Interviewer: The target is an archaeal Mut7-C RNAse domain-containing protein: MKLLCDHMLGSLARWLRFMGYDTAYPPPGPDRELVDCARREGRILLTRDKELAARVSGSVQVRSDDLEEQIREVAAVLRLRLVDPLSRCSLCNEILSPVPADDVKSFVPEGVRSRHHEFWRCPSCRRVYWQGSHWDKMVERLNHLDLPRTH

The starting minibinder is: NDNYPGMILIVKLPDDEGVTEEHVEEVIDKLKEKFKGEGVEVEAKIFFDEDGNLNSSLFFSEDDFEDFDDMLDFLEKLYKKFLEELEKVLNQ

A model of the two together, with the target as the first chain:
Amino acid sequence: MKLLCDHMLGSLARWLRFMGYDTAYPPPGPDRELVDCARREGRILLTRDKELAARVSGSVQVRSDDLEEQIREVAAVLRLRLVDPLSRCSLCNEILSPVPADDVKSFVPEGVRSRHHEFWRCPSCRRVYWQGSHWDKMVERLNHLDLPRTH
Amino acid sequence: NDNYPGMILIVKLPDDEGVTEEHVEEVIDKLKEKFKGEGVEVEAKIFFDEDGNLNSSLFFSEDDFEDFDDMLDFLEKLYKKFLEELEKVLNQ
Repeated sequence: MKLLCDHMLGSLARWLRFMGYDTAYPPPGPDRELVDCARREGRILLTRDKELAARVSGSVQVRSDDLEEQIREVAAVLRLRLVDPLSRCSLCNEILSPVPADDVKSFVPEGVRSRHHEFWRCPSCRRVYWQGSHWDKMVERLNHLDLPRTH
Repeated sequence: NDNYPGMILIVKLPDDEGVTEEHVEEVIDKLKEKFKGEGVEVEAKIFFDEDGNLNSSLFFSEDDFEDFDDMLDFLEKLYKKFLEELEKVLNQ
């Protein structure tokens, strides 16, 4: 399943990527370009625009302006779950690659390396991620939304 | 303070524009000064990768941000500002 968020849904796109979903978030532009991208790439359009949602078959109107309710709403309609929170870069939508532990000691702080042994890197933006305190907070917020579990 | 947000920025410097460690150190000093004035302590390391290319890692404390989106916004701002300052340093 591939998703496309309109320009009003930037935070939602980042969280859907964190949940493991391929989610495009293009810059603002004409609605025609957005619809063409969705069709060309086989993406489900997510939009707050009622008229746009009505014109595009299979799209989802996102009614809430609250992020957690947006996630709950979209997940209910599309049956989304927390798949793999370190599979995709929340900023770039690229698939993350594991980084060997020996490769991280030159650029990751010692305090982090002493506590964490698994790291992931975005091949596009080169950002490096690990399961830190923010990861725990995000997983906990998603768990409180009663999303389907992987098991 | 060990409270890192579980994310860092890696910037790979171009190898065909004459970027030196001194250039990168100057950029990092400018970034640290700018964001300290905004209440964010930026830390950095300079390193060479396996191909011999110059890189910088940049990181900050989670304590300076309220949530995940604010931290991601800062990462994007930090990268953009790094590139801006690098351009200025190289054009001096």

Designer: Every structure and outcome here is computed, with predictions assessed at the interface rather than measured.

Interviewer: The first candidate gives the binder glutamate in place of Lys12, glycine in place of Ala44 and lysine in place of Tyr79. What is the predicted binding effect?

Designer: None. Position 12 loosens against target Arg126, position 79 stops grazing target Arg127, and position 44 makes no steady contact either way. The baseline stays.

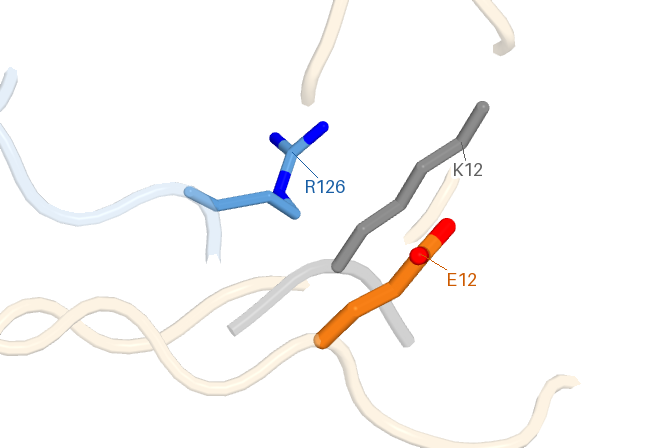
Glutamate in place of Lys12 by Arg126, with the old side chain gray, the new orange and target residues blue. Here and below, any dashes link polar atoms that lie close in one sampled model; a bond that most other predictions lack is treated as absent in the text.

Interviewer: Is glutamate in place of Asp69 deleterious?

Designer: No, it is predicted to be neutral and isn't adopted. This second-helix aspartate touches target Ser11, Arg14 and Trp15. Glutamate holds only Trp15, so the salt bridge to Arg14 seems dispensable.

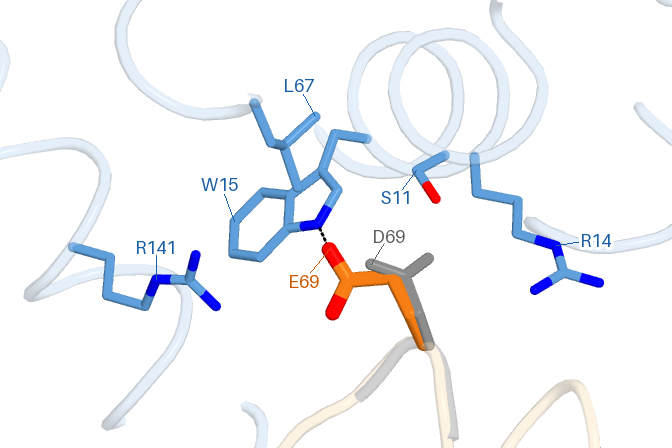
Glutamate in place of Asp69, near target Ser11, Arg14 and Trp15.

Interviewer: Keep or drop proline in place of Asn3, tyrosine in place of Phe47 and arginine in place of Asp69?

Designer: Drop them; predicted binding suffers greatly, and no reliable pose emerges. Arginine may repel target Arg14, but Asn3's hydrogen bond to target Ser133 and Phe47's packing on target Phe107 are also at stake.

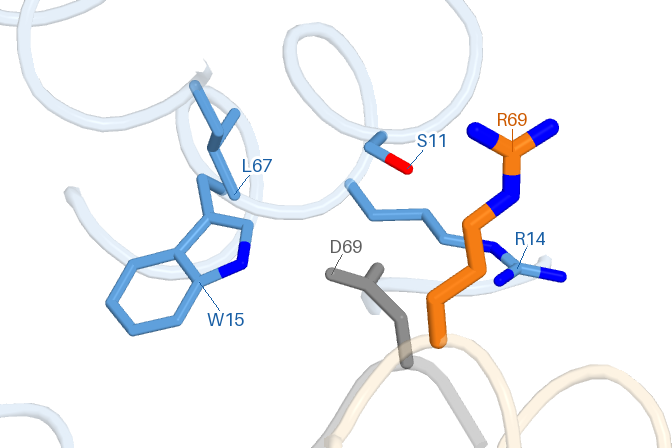
Arginine in place of Asp69, overlaid on the earlier pose near target Arg14 and Trp15.

Interviewer: What is the forecast for glutamine in place of Asn3, tryptophan in place of Gly6 and glutamine in place of Ile10?

Designer: Decline. The binder loses hydrogen bonds from position 3 to target Ser133 and from position 6 to target Trp130's backbone. Polar Gln10 also abandons target Phe107 and Val128, which probably prefer a hydrophobic partner.

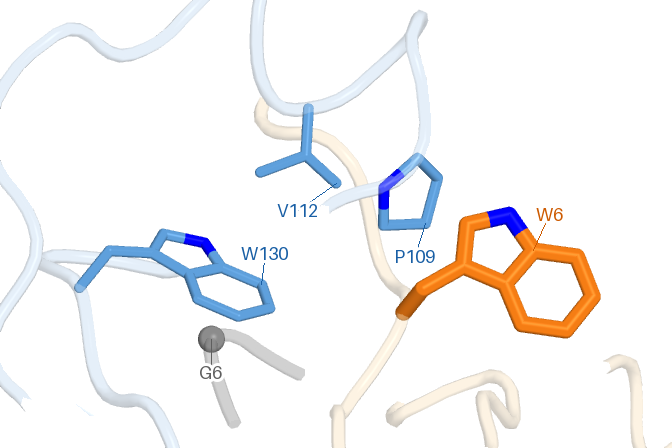
Tryptophan in place of Gly6 near target Pro109, Val112 and Trp130, with the old binder overlaid on the new pose.

Interviewer: Do proline in place of Ile10, lysine in place of Glu62 and leucine in place of Met71 hurt?

Designer: Yes, predicted binding worsens. Proline, poorly suited to strands, leaves target Phe107 and Val128. Reversing the charge at 62 removes a salt bridge to target Lys137. Leu71 preserves the contact with target His134.

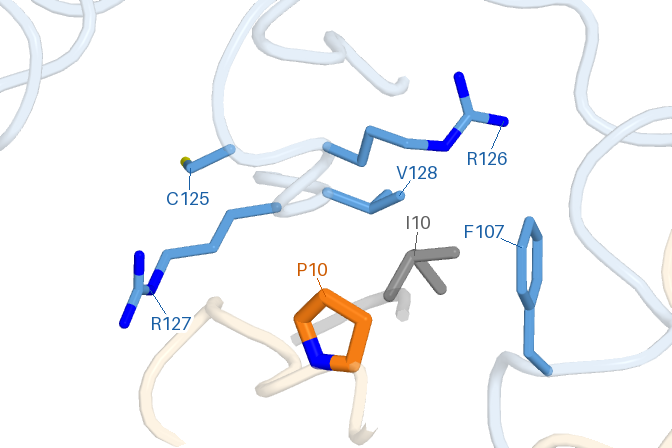
Proline in place of Ile10, near target Phe107, Arg127 and Val128.

Interviewer: Would you keep serine in place of Asp69, arginine in place of Leu72 and leucine in place of Tyr79?

Designer: No; predicted binding falls sharply, leaving no trustworthy pose. Leu72 normally rests on target Arg14 and Leu91. Adding a positive charge there while removing a nearby acid plausibly creates repulsion.

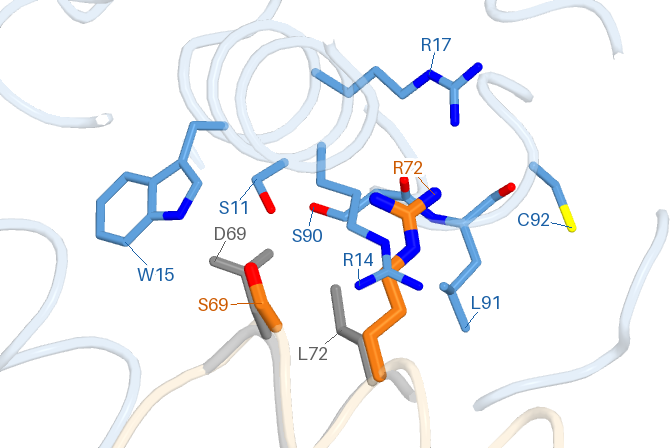
Serine in place of Asp69 and arginine in place of Leu72, overlaid on the earlier pose near target Arg14 and Leu91.

Interviewer: How would you sum up alanine in place of Ile8, valine in place of Phe65 and glutamate in place of Asp69?

Designer: Predicted improvement, making this the baseline. Ala8, in the first strand, sheds some packing but retains its backbone bond to target Val128. Val65's backbone reaches target Lys137, and binder Tyr4 gains bonds to target Ser133. Glutamate alone was neutral, so the other replacements probably contribute.

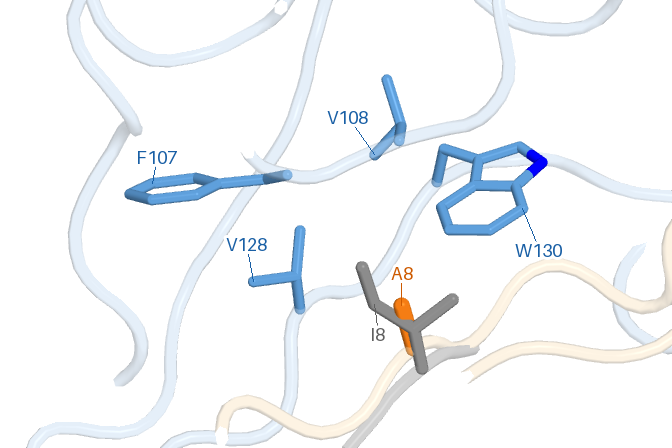
Alanine in place of Ile8, near target Phe107, Val128 and Trp130.

Interviewer: Are phenylalanine in place of Ile10, valine in place of Lys45 and tryptophan in place of Phe59 harmful?

Designer: Yes, severely in the prediction, which finds no dependable pose. These strand positions meet the target around Phe107, Val108 and Pro109, where two larger aromatics may not fit.

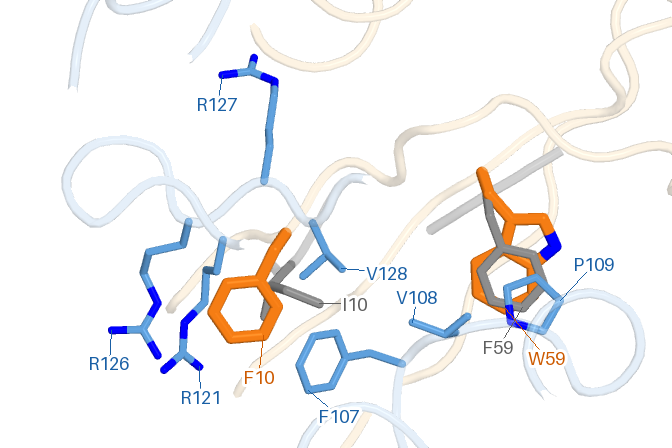
Phenylalanine in place of Ile10 and tryptophan in place of Phe59, near target Phe107, Pro109 and Val128.

Interviewer: Keep or drop alanine in place of Pro5?

Designer: Keep it as the baseline; predicted binding improves. Position 5 gives up target His134, but binder Gly6 and Met7 pick it up, and binder Glu62 regains its bond to target Ser133. A more flexible loop may settle better.

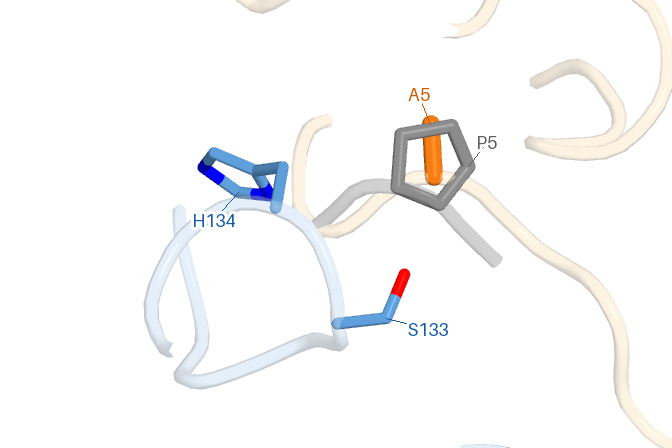
Alanine in place of Pro5, near target Ser133 and His134.

Interviewer: What verdict describes the prediction for alanine in place of Asp73?

Designer: Decline. The helix loses a salt bridge to target Arg14, and alanine offers nothing in return. This acid seems to matter more than the one at 69.

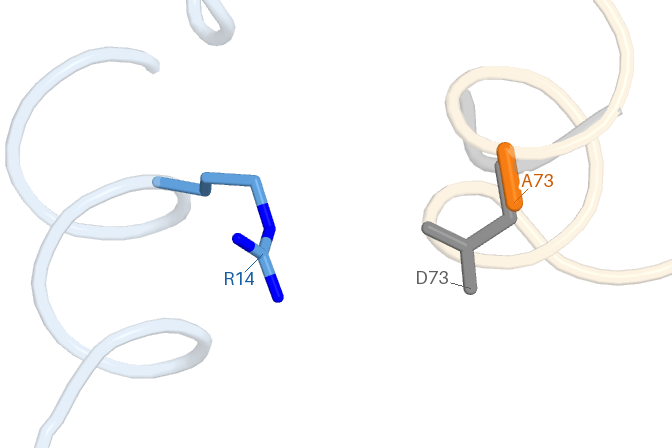
Alanine in place of Asp73, near target Arg14.

Interviewer: Is it damaging to put valine in place of Gly6, valine in place of Lys45 and leucine in place of Phe47?

Designer: Yes, the predicted loss is large, without a credible pose. Branched valine may crowd Gly6's close approach to target Trp130, though the other replacements could disturb contacts around target Phe107.

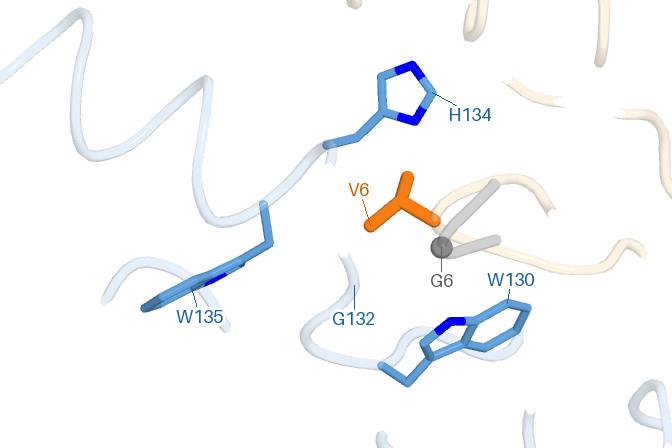
Valine in place of Gly6, near target Trp130, His134 and Trp135.

Interviewer: Would you retain glutamine in place of Leu9, glutamine in place of His23 and glycine in place of Ala44?

Designer: Yes, predicted binding improves, and all three enter the baseline. Leucine only packed against target Arg127; Gln9 hydrogen-bonds to it and to target Cys125's backbone. Binder Ile10 adds a backbone bond to target Arg126. Positions 23 and 44 lack steady contacts, so Gln9 is the likeliest contributor, although it isn't isolated.

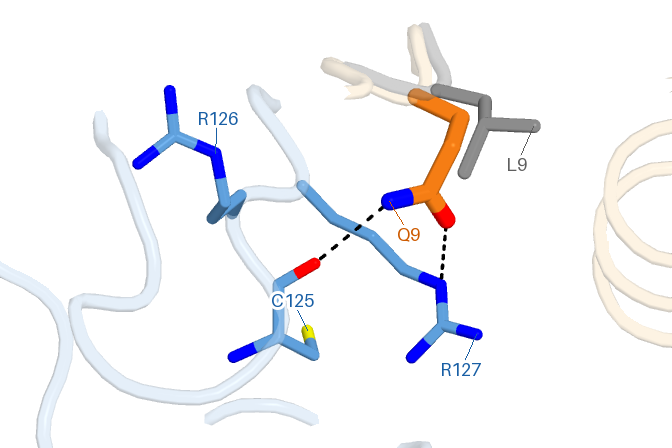
Glutamine in place of Leu9, near target Cys125, Arg126 and Arg127.

Interviewer: Briefly, what comes of lysine in place of Phe59, lysine in place of Val65 and tryptophan in place of Phe68?

Designer: A steep predicted decline. Trp68 reaches target Tyr129 but loses target Phe18 and Trp135, perhaps being too large for that hydrophobic patch. Lys65 stops packing on target His134. Lys59 gains contacts, but brings charge to a nonpolar surface.

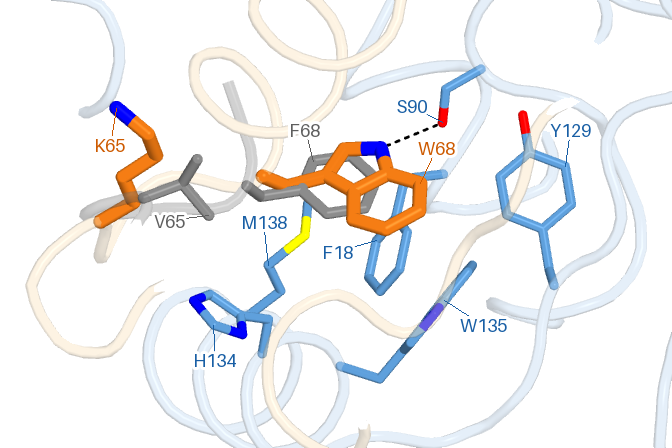
Tryptophan in place of Phe68 and lysine in place of Val65, near target Phe18, His134 and Trp135.

Interviewer: Are arginine in place of Lys45, alanine in place of Asp67 and leucine in place of Glu69 deleterious?

Designer: Yes, predicted binding is much poorer. Arg45 loses lysine's bonds to the target backbone at Lys105 and Val108. Leu69 cannot form glutamate's polar links to target Arg14 and Trp15, while Asp67 had only faint contacts. The blame cannot be separated.

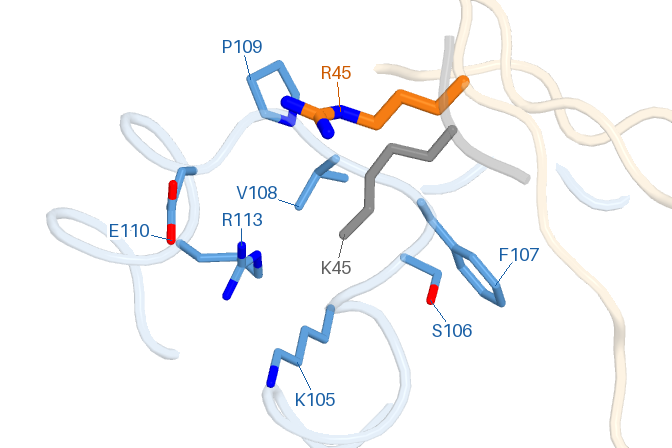
Arginine in place of Lys45, near target Lys105, Val108 and Arg113.

Interviewer: Keep or drop glutamate in place of Lys45?

Designer: Either way; predicted binding hardly shifts, so the baseline stands. Lysine's backbone bonds disappear, but so does its like-charge proximity to target Arg113. The effects may cancel.

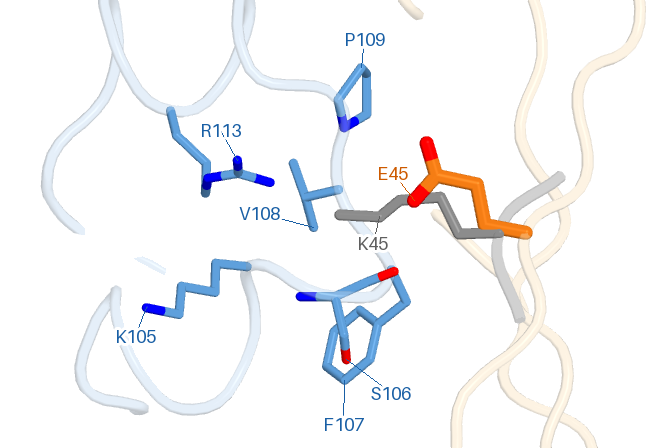
Glutamate in place of Lys45, near target Lys105, Val108 and Arg113.

Interviewer: What is your short verdict on methionine in place of Gly6?

Designer: A large predicted decline. The backbone bond to target Trp130 survives, and methionine adds packing on target Trp135, so the contacts don't explain it. Every Gly6 replacement tried fares poorly, suggesting that this loop needs glycine's small size or flexibility.

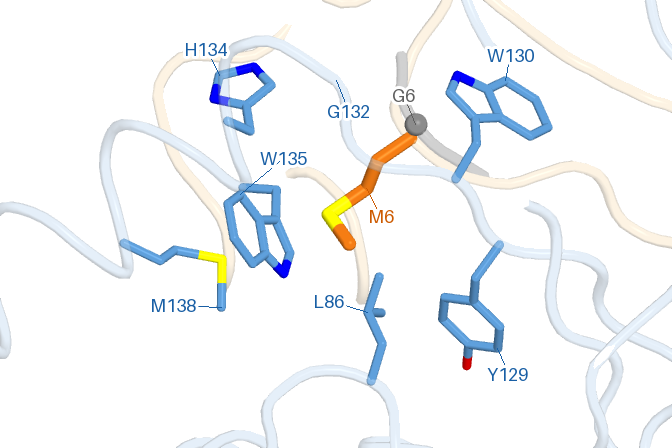
Methionine in place of Gly6, near target Trp130 and Trp135.

Interviewer: Do leucine in place of Lys45, alanine in place of Met71 and isoleucine in place of Leu75 impair binding?

Designer: No, they are predicted to help and become the baseline. Leu45 trades hydrogen bonds for packing on target Phe107 and Val108, away from any charge conflict. Ala71 releases target His134, which binder Glu62 and Phe68 now contact, while Ile75 still touches target Arg127. No single replacement can claim the gain.

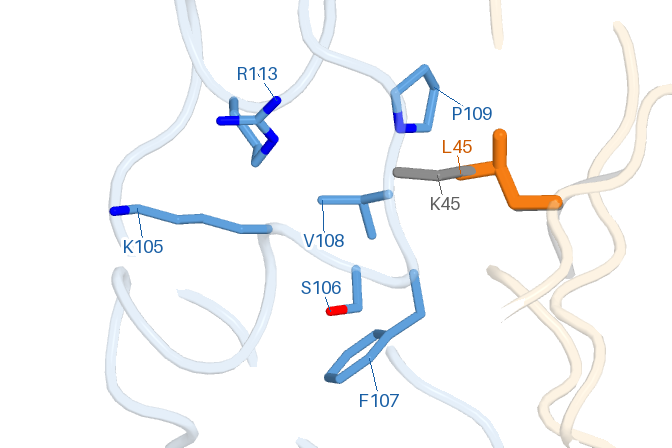
Leucine in place of Lys45, near target Phe107, Val108 and Arg113.

Interviewer: Would you keep isoleucine in place of Met7?

Designer: It makes little predicted difference, so methionine stays. Both pack on target Tyr129. Ile7 gains target Arg127 as binder Ile75 loses it, apparently an even exchange.

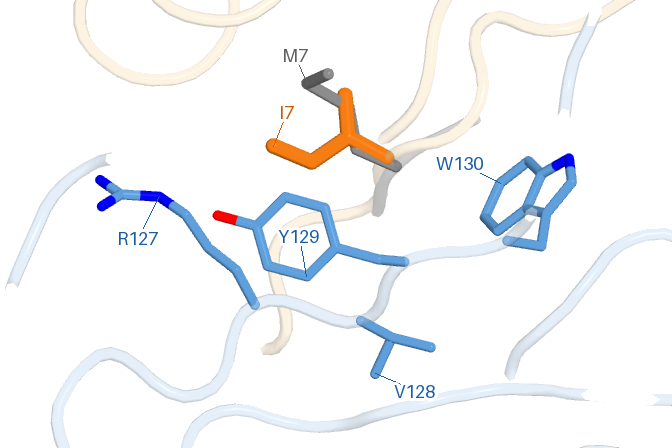
Isoleucine in place of Met7, near target Arg127 and Tyr129.

Interviewer: Which design is best overall?

Designer: The baseline that adds Leu45, Ala71 and Ile75 to Ala5, Ala8, Gln9, Gln23, Gly44, Val65 and Glu69. Its predicted binding is far better than the start's, with a confidently modelled interface: NDNYAGMAQIVKLPDDEGVTEEQVEEVIDKLKEKFKGEGVEVEGLIFFDEDGNLNSSLFFSEDDVEDFEDALDFIEKLYKKFLEELEKVLNQ

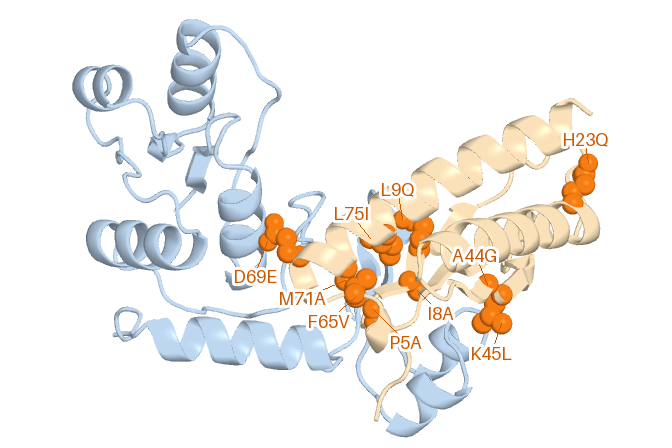
The final complex, with the target pale blue, the binder pale orange and changed side chains as orange spheres.

Interviewer: What does this target want from a binder?

Designer: The predictions favor backbone pairing from binder Gly6, Ala8 and Ile10 to target Trp130, Val128 and Arg126, with flexibility at 5 and a hydrogen-bonding side chain at 9. They favor hydrophobic binder residues at 10, 45, 47 and 59 around target Phe107 through Pro109, and binder Glu62 beside target Ser133 and His134.

On the binder's helix, they favor Phe68 against target Phe18 and Met138, Leu72 against target Leu91, and acids facing target Arg14, with Asp73 the best supported. They argue against replacing Gly6 and, less certainly because those replacements came in groups, against polar residues or proline at 10, larger aromatics at 10, 59 or 68, and positive charge near target Arg14.